Student: The target is the flagellar secretion chaperone FliS from Leptospiraceae: MSLARKTGASAYNEYKANEISTVSQIKLIVMLFDGAIRFLGVAKDNMTPRKYDVVNANIIKTQDIITELLLSLNMEEGKEVANNLLSLYIYLKKRLLEANMRKDKAIIEECIKILGELKHSWEDLEKKEPQAPSQSAGSRPTGISITG

The starting nanobody, numbered sequentially along its chain, is: QVQLQESGGGLVQAGGSLRLSCAASGRTSSIKAVGWYRQAPGKEREFVATILRVDIMDYADSVKGRFTISRDNAKNTVYLQMNSLKPEDTAVYYCAALKRLDAFGGKFTPEVYDYWGQGTQVTVSS

Here is the predicted structure of the unmutated complex.
């Protein structure tokens, strides 16, 4: 046994590693956000007239992911949080349509930022011990599907 | 209402390859994710790979670069291509399917998958 502080950190990391070995629903949600961000990154990086087919394809893939997120909402249990997320997903779909029509990288960057904030919120939840709905002060703003 | 059948397991020498299949039947249009897990004797079940309906994949670090998950939607079948097999890959391999992704309003559960196959044995000899 090394120093007590090092031992505590090592035990925590082993606990999280064991939890990760069993894929959670939260991890699947994080994968969706991560995929959307990657596809938008490709669209952003190829925003030239010769590659507009690449841009279109990757924006469509992102739209499909946002549709999966939207369809997974539980409006009855999620109440106000689910309504806020619904509005945000609809906003993202509209902004991405506009970005594709205008070939506007700035709108794609806006969408990446929003999706990144959502991904981060879910990653924070994934890293904490699973528990009943979180009402903790100072946590990320989402308490999203957790309490319904 | 979803049934999963694994196939393709067997005995193979180290360094060899094997392709597992997970055929789904029943109400397969509702499947949101398929994953592969494995369990060696005396060990806990561990994650191997997953593929989401929107073709997003993830892998355990121990198999990354050696294993590839893929899907054939026409056959409702998910594949796990296993290359460069090692004796430590010896296990019963299970496929599992998630029918509903409840991102919001549902209660957290540690187990994600609604359906599991019966498993297929993979044995990698030295």
């Amino acid at each position: 046994m090394s120093l007590a502080r090092k031992t505590g950190a090592s035990a925590y990391n082993e606990y999280k590693a064991n939890e990760i070995s069993t894929v959670s629903q939260i991890k699947l949600i994080v994968m969706l956000f991560d995929g959307a961000i990657r596809f938008l990154g490709v669209a952003k990086d190829n925003m030239t007239p010769r590659k507009y087919d690449v841009v279109n394809a990757n924006i469509i893939k992102t739209q499909d992911i946002i549709t999966e997120l939207l369809l997974s909402l539980n409006m009855e249990e999620g109440k106000e949080v689910a309504n806020n997320l619904l509005s945000l997903y609809i906003y993202l779909k509209k902004r991405l349509l506009e970005a594709n029509m205008r070939k506007d990288k700035a709108i794609i960057e806006e969408c990446i930022k929003i999706l990144g904030e959502l991904k981060h919120s879910w990653e924070d939840l994934e890293k904490k011990e699973p528990q009943a709905p979180s009402q903790s002060a100072g946590s990320r703003p989402t308490g999203i599907s957790i309490t319904g | 209402q979803v049934q999963l059948q694994e196939s393709g397991g067997g005995l193979v020498q180290a360094g060899g390859s094997l392709r597992l299949s997970c055929a789904a039947s029943g109400r397969t249009s509702s499947i949101k994710a398929v994953g592969w897990y494995r369990q060696a004797p005396g060990k806990e079940r561990e994650f191997v790979a997953t593929i989401l309906r929107v073709d997003i994949m993830d892998y355990a670090d121990s198999v990354k670069g050696r294993f590839t998950i893929s899907r054939d939607n026409a056959k409702n079948t998910v594949y796990l291509q296993m290359n460069s097999l090692k004796p430590e890959d010896t296990a019963v391999y299970y496929c599992a399917a998630l029918k509903r992704l409840d991102a919001f309003g549902g209660k957290f559960t540690p187990e994600v998958y609604d359906y599991w196959g019966q498993g297929t044995q993979v044995t990698v000899s030295s």

Tutor: All the structures and binding changes here are computational predictions, not experimental observations.

Student: Is it correct to say that the D58F variant outperforms the starting design?

Tutor: No, it is predicted to bind far worse. D58, in the binder's CDR2, forms a salt bridge with target K27 and rests against target M31. Phenylalanine cannot pair with the lysine, which may explain the loss, though the variant has no reliable modelled placement.

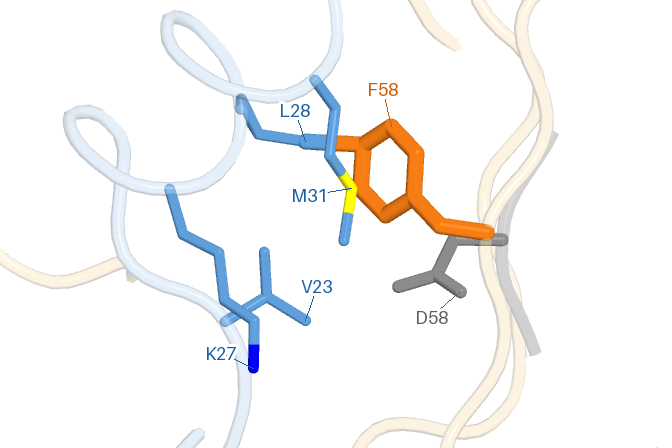
D58F near target V23, K27, L28 and M31, with the old side chain gray, the new one orange and target residues blue. Each close-up shows one of several predicted models, with close polar atoms joined by dashes; the text goes by what most predictions agree on, which may be fewer bonds.

Student: What's F108Y likely to do to binding?

Tutor: Likely nothing, by the prediction. F108 in CDR3 lies against target I26, whereas the tyrosine finds no lasting partner. The binder shifts, and its L101 gains a backbone hydrogen bond to target S72, perhaps compensating. The starting sequence remains the working design.

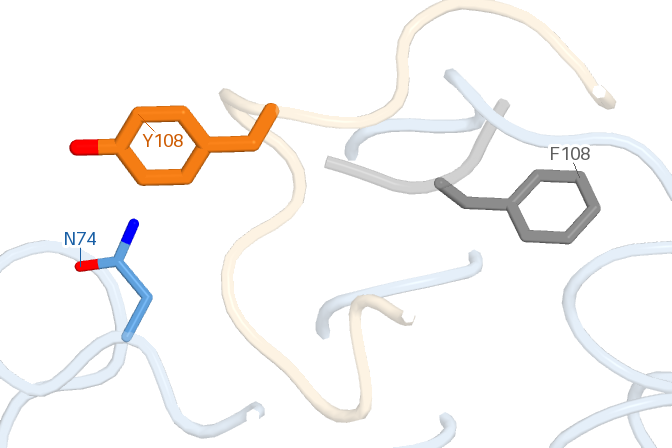
F108Y near target N74, with the old binder overlaid on the new pose.

Student: Can you tell me whether A33I/I56T/F108S improves or worsens binding?

Tutor: It worsens predicted binding. Beforehand, A33 in CDR1 grazes target L28, I56 in CDR2 nestles against target M31, L32, G35 and I65, and binder F108 meets target I26. Making the latter two binder residues small and polar plausibly costs hydrophobic contact, but the new arrangement is uncertain and no single mutation can be blamed.

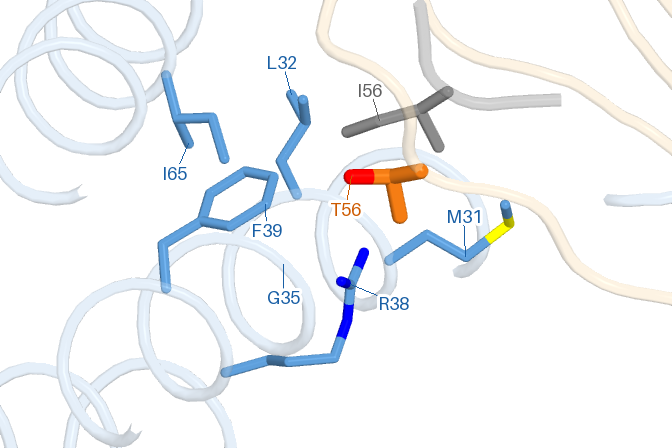
I56T among target M31, L32, G35, F39 and I65.

Student: If L101D were made, would binding suffer?

Tutor: Yes, it is expected to suffer badly. L101 in CDR3 sits against L28 and I29 on a target helix. The variant cannot be placed with confidence, but burying a charge against those hydrophobic residues would probably be costly.

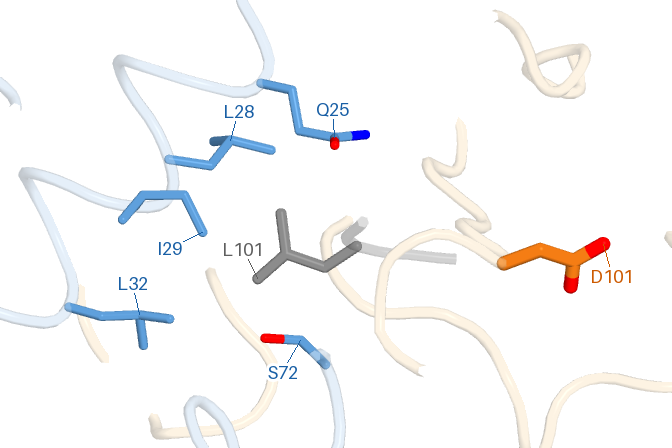
L101D overlaid on the earlier pose, near target L28, I29 and L32.

Student: Evaluate the effect of L101T on affinity.

Tutor: Predicted affinity falls sharply, again without a dependable pose. Threonine is uncharged, so charge alone cannot explain both losses. This patch seems to need the reach and hydrophobic surface that leucine supplies.

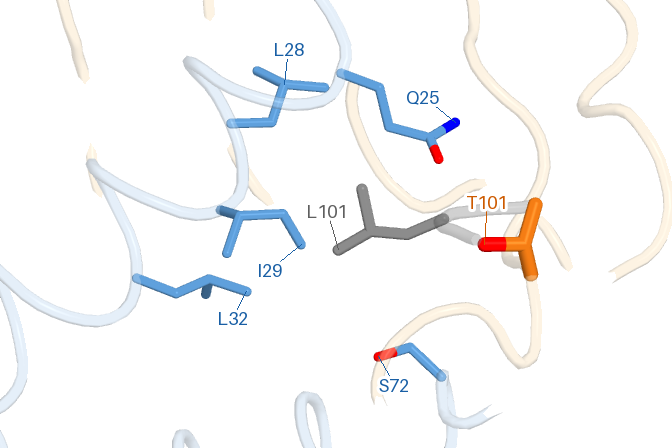
L101T overlaid on the earlier pose, near target L28, I29 and L32.

Student: Is it fair to say that R53W outperforms the working design?

Tutor: Yes, it is predicted to bind better. R53 in CDR2 only brushes target E68, while tryptophan lies against target L32 and E68 and hydrogen-bonds to D64. Its broad ring and NH group appear to suit this partly hydrophobic, partly acidic surface. As the pose shifts, binder V54 and I56 reach target F39, and I56 leaves target I65. R53W is carried forward.

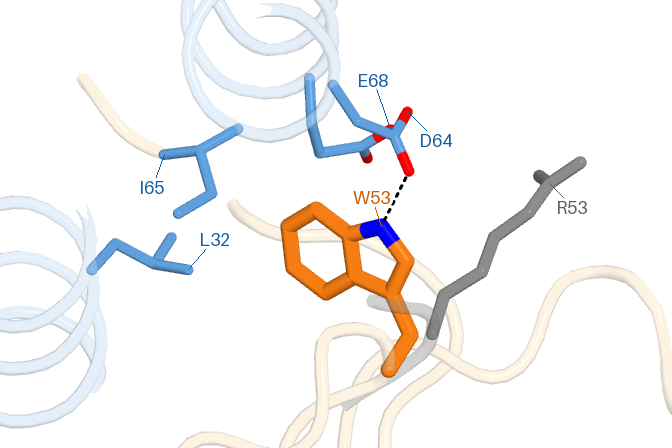
R53W beside target L32, D64, I65 and E68.

Student: What's V54T likely to do?

Tutor: Likely diminish binding, according to the model. V54 in CDR2 touches target F39 and I65, but threonine keeps only F39. The pose moves, and binder V112 loses contact with target V23. A hydroxyl in place of a methyl may fit these hydrophobic neighbours poorly, and valine stays.

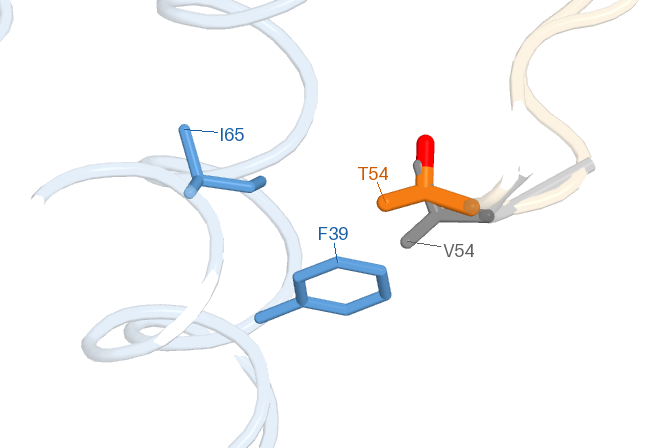
V54T near target F39 and I65, with the old binder overlaid on the new pose.

Student: Does S29F/K32S/W53R improve or worsen binding?

Tutor: It improves predicted binding and becomes the working design. In CDR1, position 29 has no stable target contact before or after, and K32S gives up a salt bridge with target E68. The restored R53 now makes that bridge instead.

The binder also shifts. Its V54 trades target F39 for D64, and its A103 gains a backbone hydrogen bond with target S72, while its Y37 and I56 lose packing against target V23 and G35, respectively. Serine may leave room for arginine to reach E68, but the three mutations cannot be credited separately.

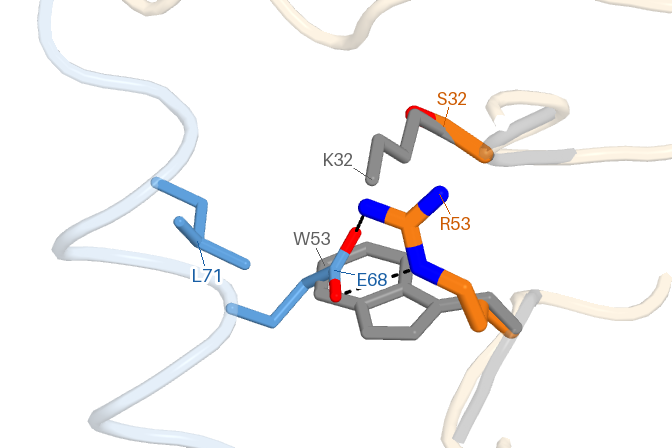
W53R and K32S near target E68 and L71, with the old binder overlaid on the new pose.

Student: Would binding suffer with I56Y?

Tutor: Yes, severely, in the prediction. Binder I56 fits against target M31 and I65, and with tyrosine no convincing complex emerges. The larger, rigid ring may be too bulky for that space.

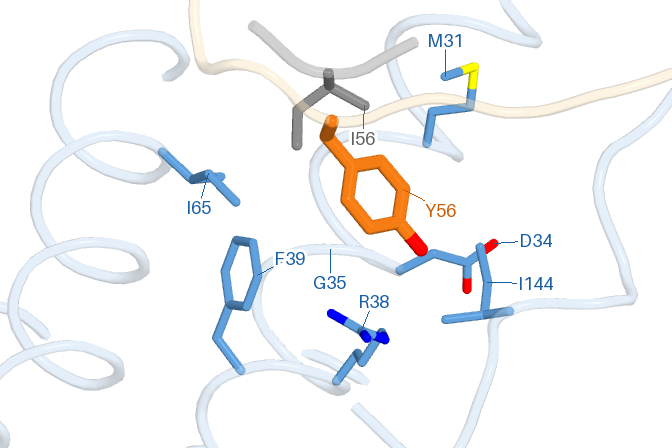
I56Y among target M31, G35, R38, F39 and I65.

Student: How would you evaluate the effect of V112D on affinity?

Tutor: Computed affinity increases, so V112D is kept. V112 in CDR3 hardly reaches target Q25, and aspartate has no consistent partner. Elsewhere, binder D58 and K107 gain packing against target K27 and S24, respectively. However, binder L101 loosens from target L28, and binder K64 approaches the like-charged target K27. These mixed changes don't clearly explain the gain.

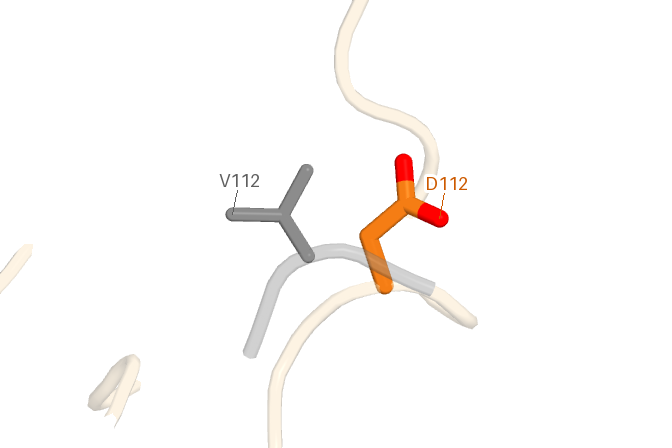
V112D with the old binder overlaid on the new pose and no target residue close enough to draw.

Student: Is it correct that V54T, made on this background, outperforms the working design?

Tutor: No, predicted binding is on par, and valine stays. Binder V54 now touches target D64, I65 and E68, while threonine touches L32, I65 and E68. Keeping I65 this time, in more polar surroundings, may be why the same mutation is now tolerated.

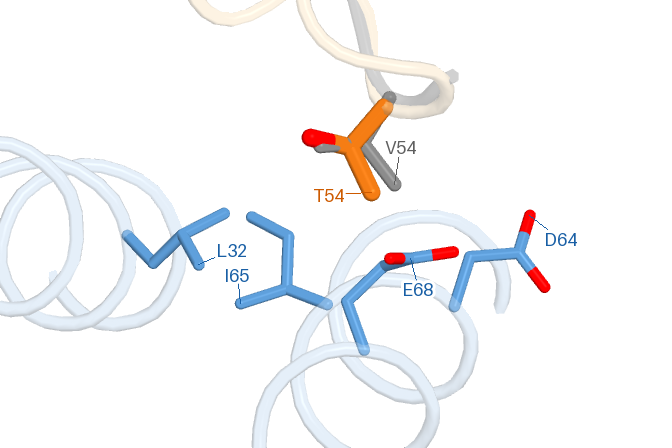
V54T beside target L32, D64, I65 and E68.

Student: What's R53Y likely to do to binding?

Tutor: It is expected to diminish it greatly. Binder R53 rests on target E68 and forms a salt bridge with it, whereas the tyrosine variant has no trustworthy pose. Tryptophan helped here while binder K32 supplied that bridge. With serine at 32, losing arginine probably leaves E68 without a positive partner.

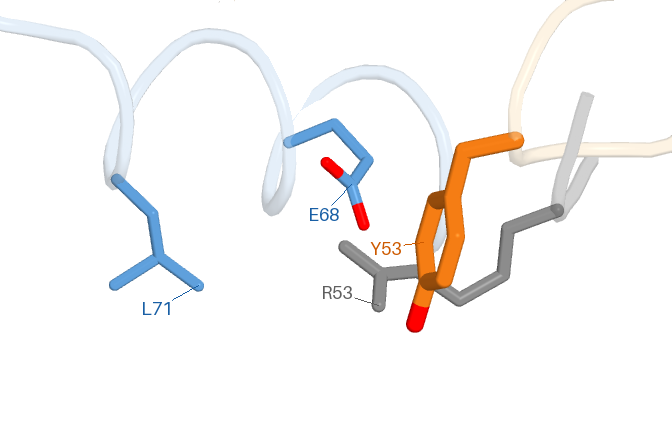
R53Y near target E68 and L71.

Student: Can you tell me whether G105L helps or hurts?

Tutor: It hurts predicted binding badly. G105 in CDR3 skims target Q25 and I26, and leucine settles against Q25. Binder I56, L101 and D102 gain contacts, but backbone hydrogen bonds disappear between binder A103 and target W122, and between binder F108 and target V23. Glycine may permit a loop shape that the added contacts cannot make up for.

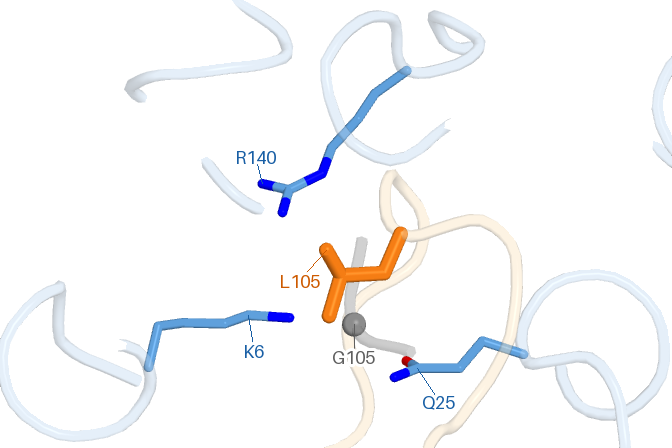
G105L near target K6, Q25 and R140.

Student: If D58N/L101I/F104Y were made, would binding suffer?

Tutor: Yes, modelled binding weakens. Binder N58 still touches target M31 but loses the salt bridge with K27. Binder I101 sits against target L28, I29 and S72, which leucine now only grazes. In CDR3, F104Y trades target L73, A82 and L85 for the more polar N74 and E77, keeping G78. The lost charge pair or lost hydrophobic contacts could be responsible, but this variant cannot separate them.

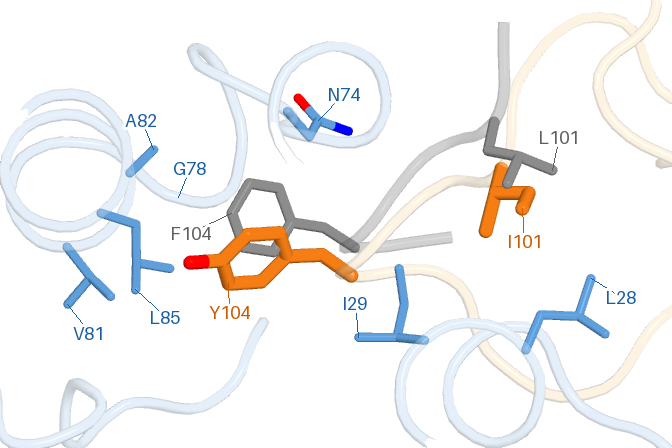
F104Y and L101I near target L28, I29, N74, G78 and L85.

Student: Evaluate the effect of A33L on affinity.

Tutor: Predicted affinity increases, and A33L joins the working design. Binder A33 has no persistent target contact, while leucine just reaches target L28. It might fill a small gap or support the neighbouring loops, though so light a touch doesn't establish the cause.

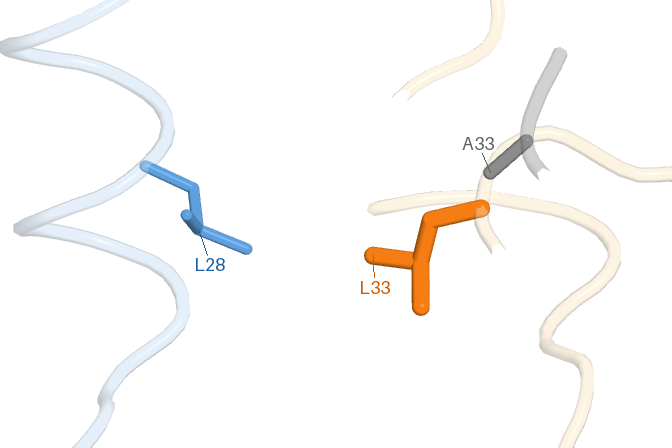
A33L beside target L28.

Student: Is it correct to say that A103G outperforms the working design?

Tutor: No, it is predicted to fall far short. A103 in CDR3 rests against target S72 and makes backbone hydrogen bonds with target S72 and W122. Glycine still hydrogen-bonds to S72 but loses the packing and the W122 bond. Binder E44 also leaves target I20, and binder F108 loses its backbone bond with target V23. Removing the methyl group may loosen the whole loop.

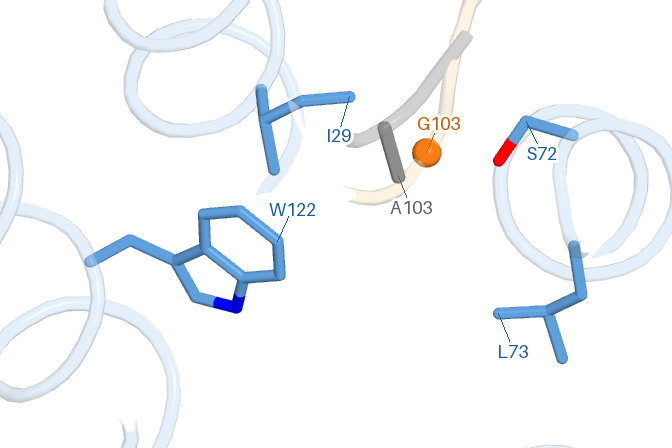
A103G near target I29, S72, L73 and W122.

Student: Which design comes out best overall?

Tutor: The one carrying S29F/K32S/A33L/V112D, with arginine back at 53. It is predicted to bind far better than the start, with a confidently modelled interface. Its sequence is: QVQLQESGGGLVQAGGSLRLSCAASGRTFSISLVGWYRQAPGKEREFVATILRVDIMDYADSVKGRFTISRDNAKNTVYLQMNSLKPEDTAVYYCAALKRLDAFGGKFTPEDYDYWGQGTQVTVSS

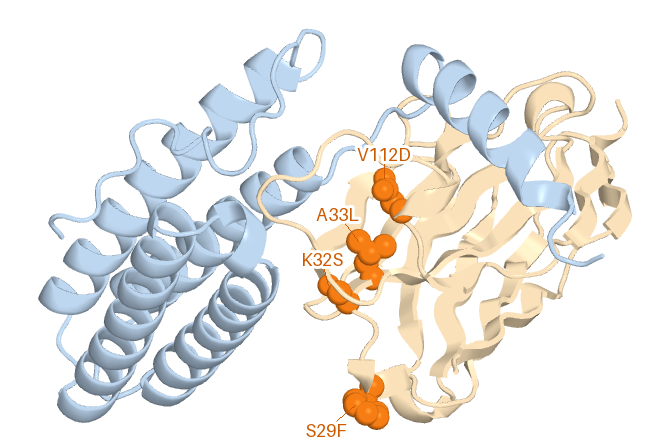
The final complex, with the target pale blue, the binder pale orange and side chains that differ from the start as orange spheres.

Student: What does this target want from a binder?

Tutor: The predictions favor hydrophobic contact flanked by charge pairs. In CDR2, aliphatic L52, V54 and I56 cover target L28, M31, L32 and I65. On either side, the binder's acidic D58 pairs with target K27, and its basic R53 pairs with target E68, which also takes a hydrogen bond from binder S32. Framework E44 and F47 rest against target I20 and V23.

In CDR3, they favor a sizeable aliphatic residue at 101, alanine at 103 and glycine at 105. These appear to support the backbone hydrogen bonds from binder D102, A103, G106 and F108 to target V23, Q25, S72 and W122, while binder F104 lies against W122. Leucine at binder position 33 and aspartate at 112 are also favored, despite little direct contact.

They argue against leaving target K27 or E68 without an opposite charge and, on the binder, against short polar residues at 101, tyrosine at 56, added bulk at 105 or glycine at 103.